The target was a DUF2442 domain-containing protein from Actinomycetota.

Target sequence: MLEVTVLRPYAQFPDETVIAYSDIREDQTVEIAIERPRDWGFDSARCLMPAYRWFDIDGFSDKDLAGFELFLRNNAPLIFEFANDPNSGWRAA

Starting nanobody, numbered sequentially along its chain: EVQLVESGGGLVQPGGSLTLSCAASGSILNIPNMAWYRQAPGKKRELVAGILFGVVKYYADSVKGRFTISRDNAKNSVYLQMNSLRAEDTAVYYCAVIPSGRGRPGHWGQGTLVTVSS

Predicted starting complex, target first:
Amino acid sequence: MLEVTVLRPYAQFPDETVIAYSDIREDQTVEIAIERPRDWGFDSARCLMPAYRWFDIDGFSDKDLAGFELFLRNNAPLIFEFANDPNSGWRAA
Amino acid sequence: EVQLVESGGGLVQPGGSLTLSCAASGSILNIPNMAWYRQAPGKKRELVAGILFGVVKYYADSVKGRFTISRDNAKNSVYLQMNSLRAEDTAVYYCAVIPSGRGRPGHWGQGTLVTVSS
Repeated sequence: MLEVTVLRPYAQFPDETVIAYSDIREDQTVEIAIERPRDWGFDSARCLMPAYRWFDIDGFSDKDLAGFELFLRNNAPLIFEFANDPNSGWRAA
Repeated sequence: EVQLVESGGGLVQPGGSLTLSCAASGSILNIPNMAWYRQAPGKKRELVAGILFGVVKYYADSVKGRFTISRDNAKNSVYLQMNSLRAEDTAVYYCAVIPSGRGRPGHWGQGTLVTVSS
């Protein structure tokens, strides 16, 4: 089953970790993707906001996720603002 | 789904350049995460360069400043420009699709051999 979720970059950290967000969904949720480069590929995780339910976790520790969750909570108003705006961020036409 | 075919490999002298191409069998507009990997004899396959979320470029430290990844949606292709090649760049190079939420490639091409030697 192939599901295509359009994700737009929100932030890139000094270690090149990228956090991206989806459009707002009808149930008022936003899906977050986090990718951190490694020599073999990427550490990867998904998080559903506003529940902060983490899933599809590969390579991140609990400490990593706690730090990312704090970041997401602190940025939630802006993330939701961007997710509600079809013209925000790097969205291609 | 999409099939990937790498090309452009060959024998080149140290300091030389090559452009690798990855032709997709279909549209790559809906494939946001693509990468180049390489595998030298006796070594593990390693990430060389990637495009994440369609736009964010990543390079391994060993190739930064020498290699450039790009994609051309009209030609359904991804490229790796390799400049200032060194003997340690000798490897089979693979184009890959990385599924969102997996962190590792789900699909690869057959590979193209790059040999850097005098």

All structures and outcomes here were computed, not measured in an assay.

## Mutant 1: Leu52 and Gly101

The edits were leucine 52 to phenylalanine in CDR2 and glycine 101 to histidine in CDR3. Leu52 had rested against target Phe42, while Gly101 grazed target Glu35, Ser44, Arg46 and Asp56. Introduced into the starting design, the pair produced a large loss in predicted binding. No reliable complex emerged, so neither edit could be singled out.

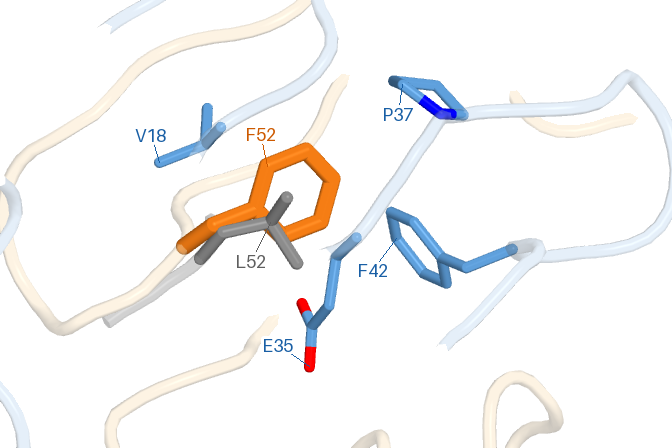
Leucine 52 to phenylalanine, with the old side chain gray, the new one orange, and target Val18, Glu35, Pro37 and Phe42 blue. Only one of the repeated predictions is pictured each time, with dashes for its possible hydrogen bonds; some don't hold up in repeat predictions, and the text doesn't count them.

## Mutant 2: Tyr58

Tyrosine 58 to histidine changed a CDR2 ring that lay against target Glu16 and Pro37. The mutant was predicted to be about as good a binder as the starting design, and was not kept. His58 still met Pro37 and hydrogen-bonded to Glu16, suggesting that either polar ring could serve here.

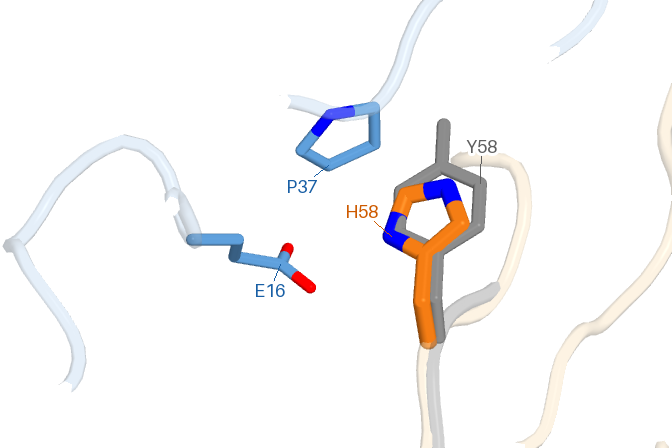
Tyrosine 58 to histidine, beside target Glu16 and Pro37.

## Mutant 3: Val55

Valine 55 to tryptophan enlarged a CDR2 residue touching target Pro9 and Trp90. With this edit, modelled engagement was impaired. Trp55 kept Pro9 and hydrogen-bonded to the backbone of target Leu7, but binder Phe53 and Val56 both lost Pro9. The bulky ring probably disturbed its neighbours' fit.

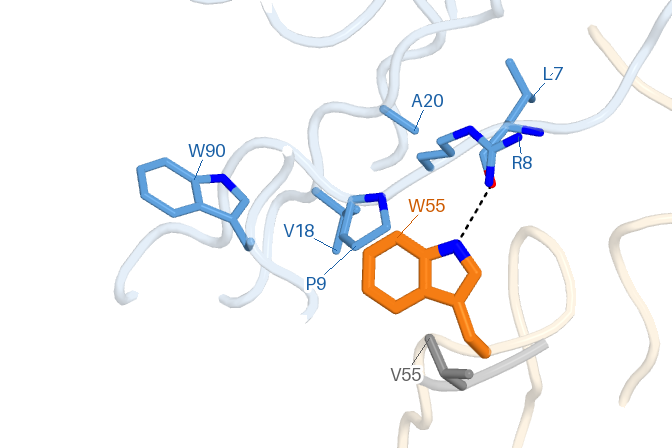
Valine 55 to tryptophan, near target Leu7, Pro9 and Trp90.

## Mutant 4: Val56 and Arg102

Valine 56 to leucine in CDR2 came with arginine 102 to threonine in CDR3. Val56 had nestled against target Pro9, Val18 and Trp90, while Arg102 brushed target Ser44. Predicted affinity was greatly diminished. The binder could not be placed with confidence, leaving the cause open.

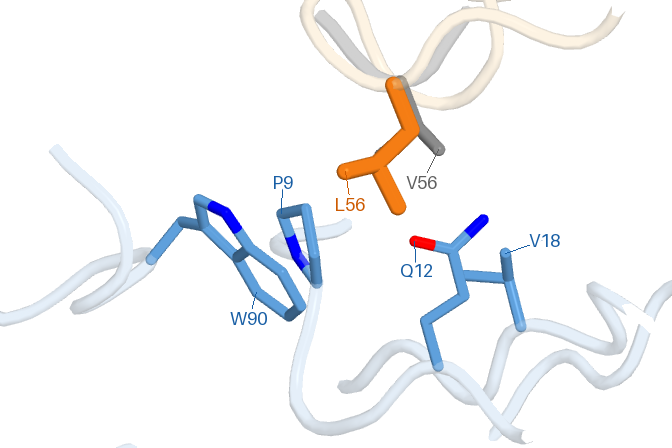
Valine 56 to leucine, among target Pro9, Gln12, Val18 and Trp90.

## Mutant 5: Gly103 and Arg104

CDR3 received glycine 103 to tryptophan and arginine 104 to methionine. Gly103 had shared a main-chain hydrogen bond with target Phe42, and Arg104 lay against target Trp40. Together the edits produced a steep loss in computed binding. No dependable structure resulted, though tryptophan may have crowded the paired backbones.

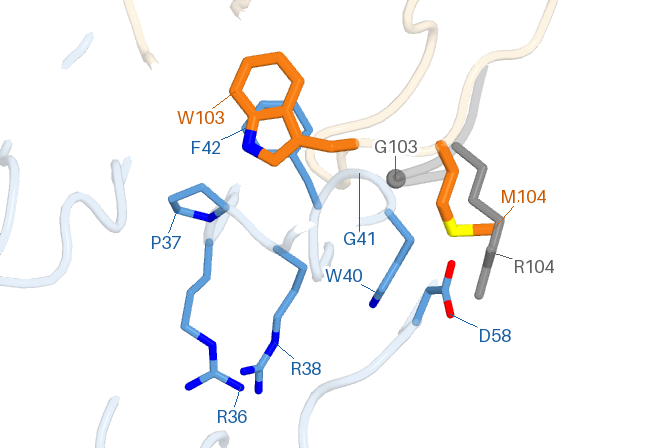
Glycine 103 to tryptophan and arginine 104 to methionine, laid onto the earlier pose near target Trp40, Phe42 and Asp58.

## Mutant 6: Val56 and Ser100

Valine 56 to isoleucine accompanied serine 100 to tryptophan in CDR3. Val56 had touched target Pro9, Val18 and Trp90, and Ser100 hydrogen-bonded to target Arg46. The mutant was a far worse predicted binder than the starting design. Both edits added bulk, but without a credible complex their effects could not be separated.

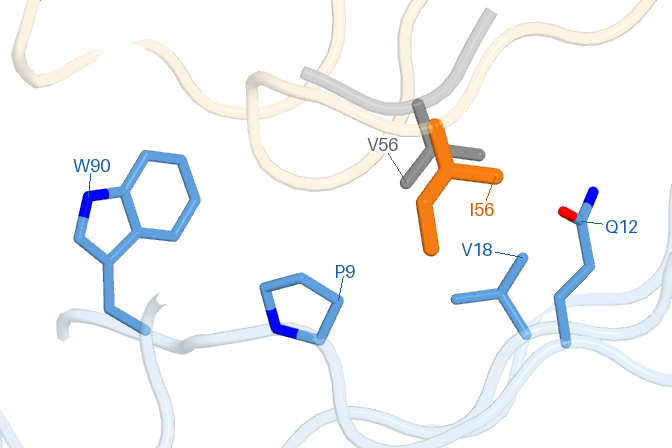
Valine 56 to isoleucine, with target Pro9, Gln12, Val18 and Trp90.

## Mutant 7: Gly103

Glycine 103 to serine added a small side chain where the binder's backbone met that of target Phe42. Once the binder took on this edit, its predicted engagement weakened. Ser103 kept the backbone bond, touched target Trp40 and gained hydrogen bonds to target Asp58, so the contacts did not explain the loss. The loop may need a conformation that glycine adopts more easily.

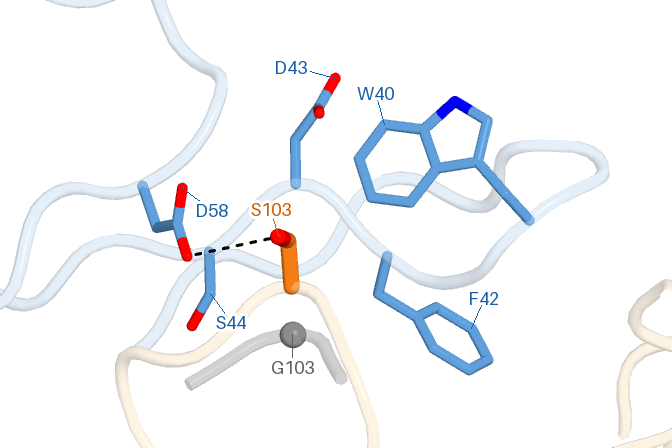
Glycine 103 to serine, near target Trp40, Phe42 and Asp58.

## Mutant 8: Val55

Valine 55 to threonine put a hydroxyl on the side chain touching target Pro9 and Trp90. Predicted affinity was roughly retained, and the starting design stayed. Thr55 only grazed Pro9, and neither it nor binder Val56 held Trp90. A small branched shape perhaps mattered more than those contacts.

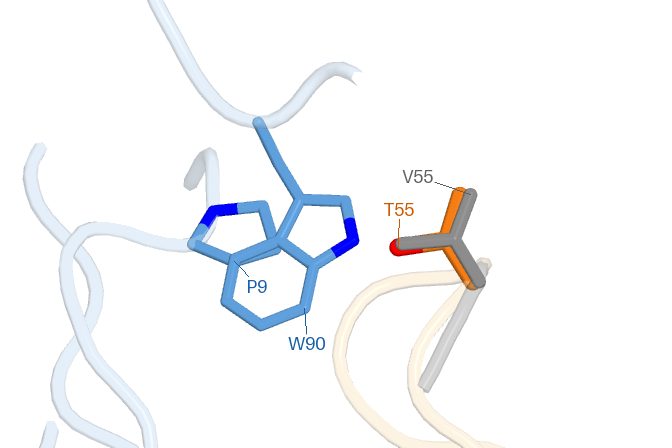
Valine 55 to threonine, beside target Pro9 and Trp90.

## Mutant 9: Leu52 and Arg104

Leucine 52 to valine and arginine 104 to asparagine shortened residues resting on target Phe42 and Trp40, respectively. The pair produced a large drop in predicted binding. No convincing arrangement was found; either shorter side chain might have fallen short of its aromatic partner.

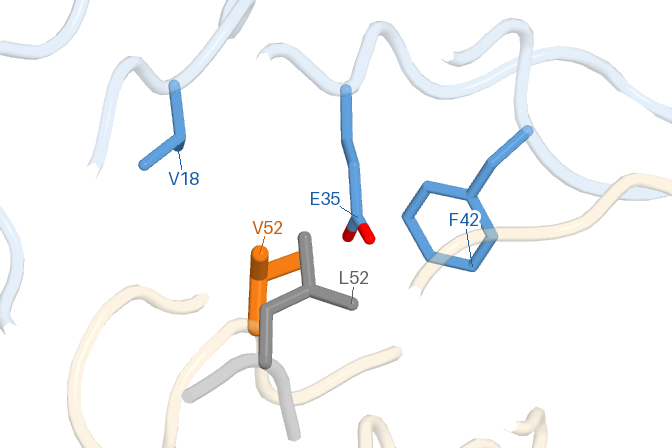
Leucine 52 to valine, with target Val18, Glu35 and Phe42.

## Mutant 10: Gly103

Glycine 103 to asparagine placed an amide side chain at the backbone link to target Phe42. The mutant was computed to be a much poorer binder than the starting design, and had no reliable placement. This lone edit cost more than serine had, suggesting that size mattered alongside backbone geometry.

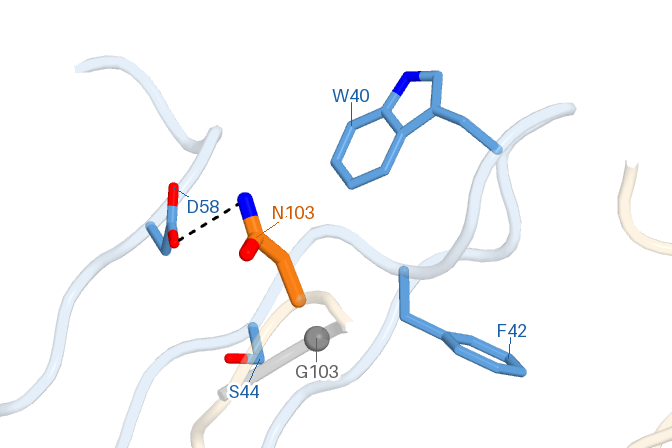
Glycine 103 to asparagine, near target Trp40, Phe42, Ser44 and Asp58.

## Mutant 11: Gly54 and Ser100

Glycine 54 to serine in CDR2 was paired with serine 100 to arginine. Gly54 had made no lasting contact, while Ser100 hydrogen-bonded to target Arg46. With both edits, predicted engagement was enhanced, and this became the best design so far.

Ser54 likewise found no steady partner. Arg100 formed a salt bridge with target Glu31 and lay against Arg46 despite their like charges, and the backbone of binder Gly103 gained a hydrogen bond to target Asp58. Arginine's reach to an acidic group plausibly helped, although neither edit was tested alone.

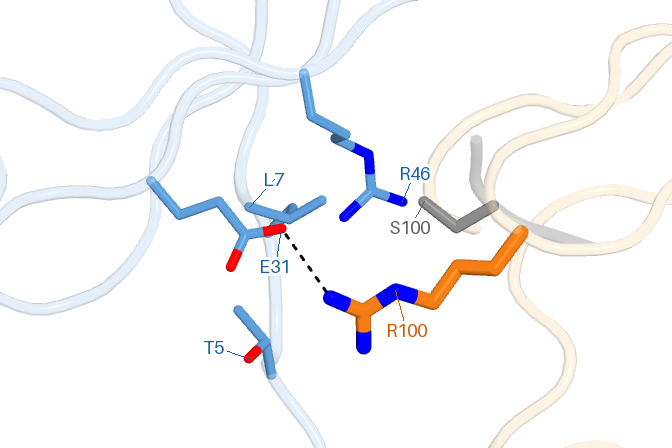
Serine 100 to arginine, with target Thr5, Leu7, Glu31 and Arg46.

## Mutant 12: Asn33 and Arg104

Asparagine 33 to histidine in CDR1 joined arginine 104 to lysine. Asn33 had skimmed target Glu35, and Arg104 leaned on target Trp40. Predicted affinity fell far below that of the best design so far. No trustworthy complex showed why, but conserving the charge at position 104 was not enough in this pairing.

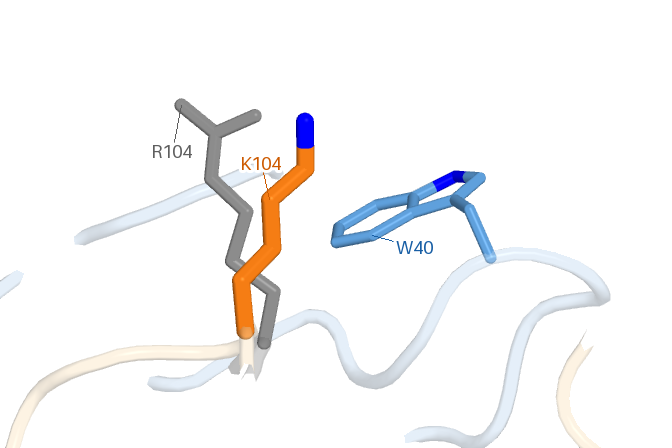
Arginine 104 to lysine, beside target Trp40.

## Mutant 13: Met34 and Gly103

Methionine 34 to valine in CDR1 came with glycine 103 to serine. Met34 had no consistent target partner, while the Gly103 backbone bonded to target Phe42 and Asp58. Introduced into the best design so far, the edits produced a loss in predicted binding. Ser103 kept both bonds and added another to Asp58, and binder Asn33 gained one to target Glu35. As in mutant 7, extra contacts may have masked a cost of replacing glycine.

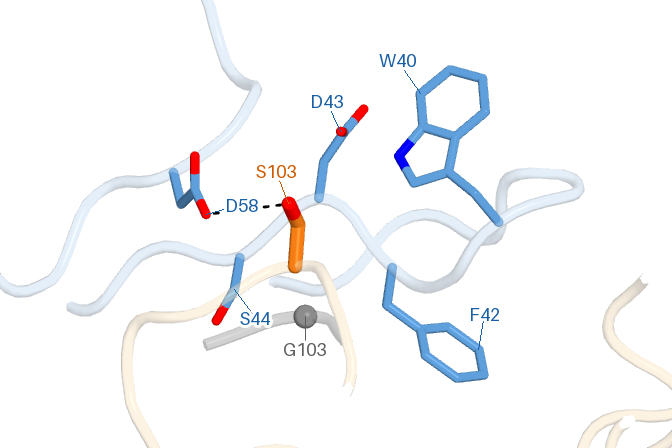
Glycine 103 to serine, with target Trp40, Phe42 and Asp58.

## Mutant 14: Arg102 and Gly103

The edits were arginine 102 to glutamine and glycine 103 to tyrosine. Arg102 had lightly touched target Ser44 and Asp58, and Gly103 bonded to target Phe42 and Asp58. The mutant was a far worse modelled binder than the best design so far. Its placement was uncertain, but the result fitted the earlier losses on replacing Gly103.

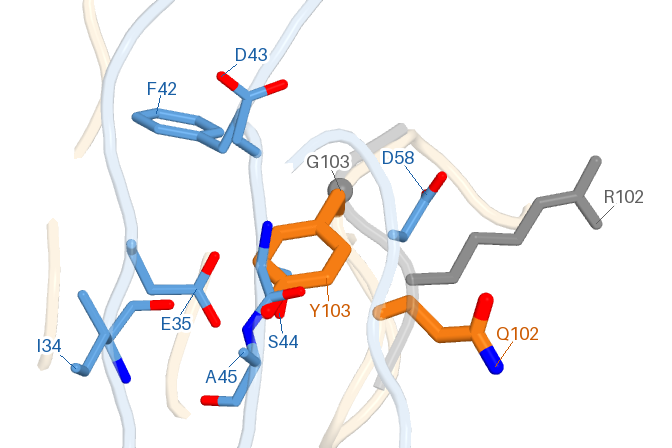
Arginine 102 to glutamine and glycine 103 to tyrosine, laid onto the earlier pose near target Phe42, Ser44 and Asp58.

## Mutant 15: Gly101

Glycine 101 to asparagine added a side chain where CDR3 only brushed target Asp56 and Asp58. When the binder took on this edit, predicted engagement improved, and it was carried forward with Ser54 and Arg100.

Asn101 settled against Asp56. Binder Arg102 now met Asp58, binder Tyr58 reached target Phe42, and binder Arg100 traded its packing against target Arg46 for a backbone hydrogen bond. A neutral polar side chain probably suited this acidic loop and helped seat its neighbours.

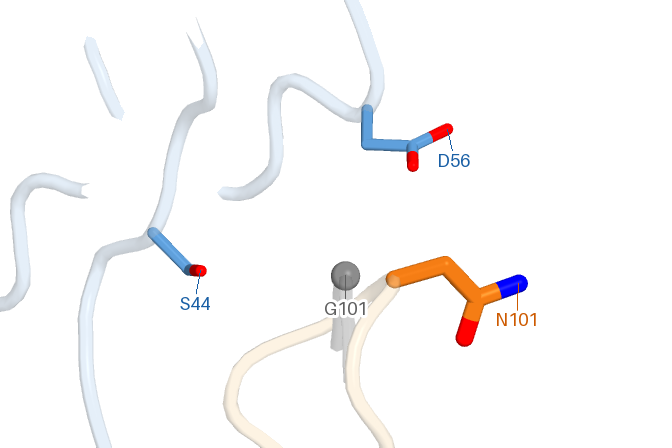
Glycine 101 to asparagine, beside target Ser44 and Asp56.

## Mutant 16: Phe53 and Gly103

Phenylalanine 53 to valine in CDR2 accompanied glycine 103 to serine. Phe53 had sat among target Leu7, Val18, Ala20, Ala33 and Glu35, while Gly103 bonded to target Phe42 and Asp58. Computed affinity was sharply diminished versus the best design so far, with no reliable complex. Serine alone had cost less in an earlier design, so valine may also have left that largely hydrophobic patch underfilled.

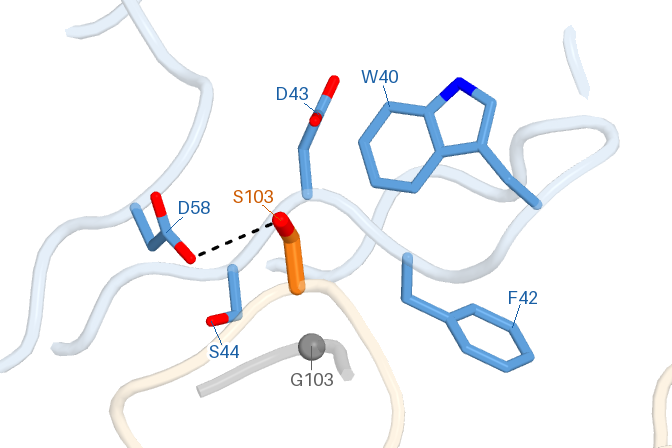
Glycine 103 to serine, near target Phe42, Ser44 and Asp58.

## Mutant 17: Val55 and Asn101

Valine 55 to glycine and asparagine 101 to glycine removed side chains touching target Pro9 and Asp56, respectively. In the best design so far, they produced a large loss in predicted binding, and no credible complex. The sequence differed from mutant 11 only by Gly55, which suggested that lost packing or added flexibility there compounded the loss of Asn101.

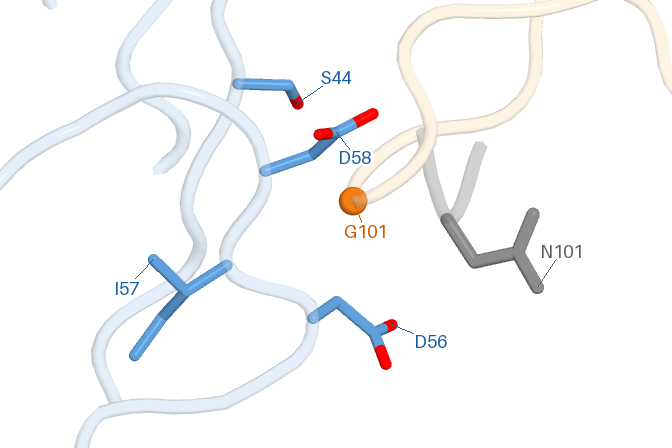
Asparagine 101 to glycine, with target Ser44, Asp56, Ile57 and Asp58.

## Mutant 18: Pro99 and Gly103

CDR3 received proline 99 to leucine and glycine 103 to serine. Pro99 had no stable target contact, whereas Gly103 bonded to target Phe42 and Asp58. The mutant was predicted to be a much worse binder than the best design so far. No dependable structure emerged, though losing proline's rigidity might have added to serine's cost.

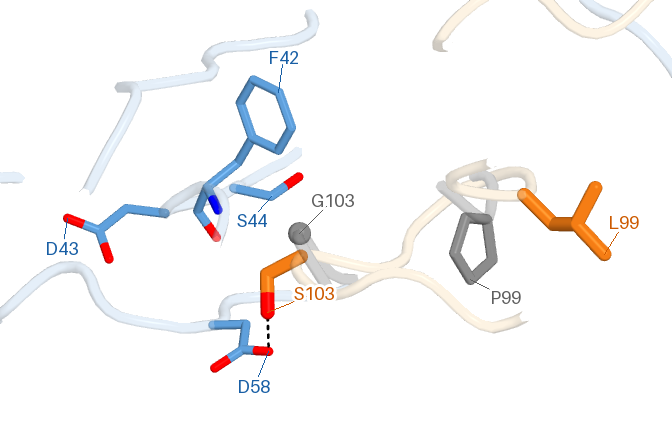
Proline 99 to leucine and glycine 103 to serine, near target Phe42, Asp43, Ser44 and Asp58.

## What the predictions favored

The overall best was mutant 15, carrying glycine 54 to serine, serine 100 to arginine and glycine 101 to asparagine. It was predicted to bind far better than the start, with moderate confidence in its modelled interface.

Final sequence: EVQLVESGGGLVQPGGSLTLSCAASGSILNIPNMAWYRQAPGKKRELVAGILFSVVKYYADSVKGRFTISRDNAKNSVYLQMNSLRAEDTAVYYCAVIPRNRGRPGHWGQGTLVTVSS

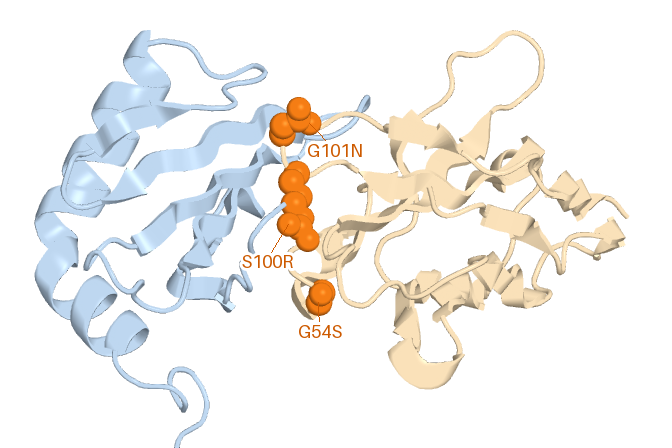
The whole final complex, with the target pale blue, the binder pale orange and the side chains that differ from the start as orange spheres.

In CDR2, the predictions favored keeping a hydrophobic face: Leu52 on target Phe42, the Phe53 ring among target Leu7, Val18, Ala20 and Ala33, and compact residues at 55 and 56 beside target Pro9. Threonine was tolerated at 55, as was histidine at 58. The unedited framework residues Tyr37, Leu47 and Lys64 held target Trp40, Asp39 and Glu16, respectively.

In CDR3, they favored polar and basic residues facing the target's acidic groups: Asn101 at target Asp56, and Arg102 and Arg104 at target Asp58, with Arg104 also lying on target Trp40. Arg100 was favored in company with Ser54, although its salt bridge to target Glu31 was absent from the final model.

They disfavored tryptophan or glycine at 55, and every pair of edits that altered binder position 52, 53, 56 or 104. Most consistently, they favored glycine at 103 against the backbone of target Phe42, even when a replacement offered more hydrogen bonds.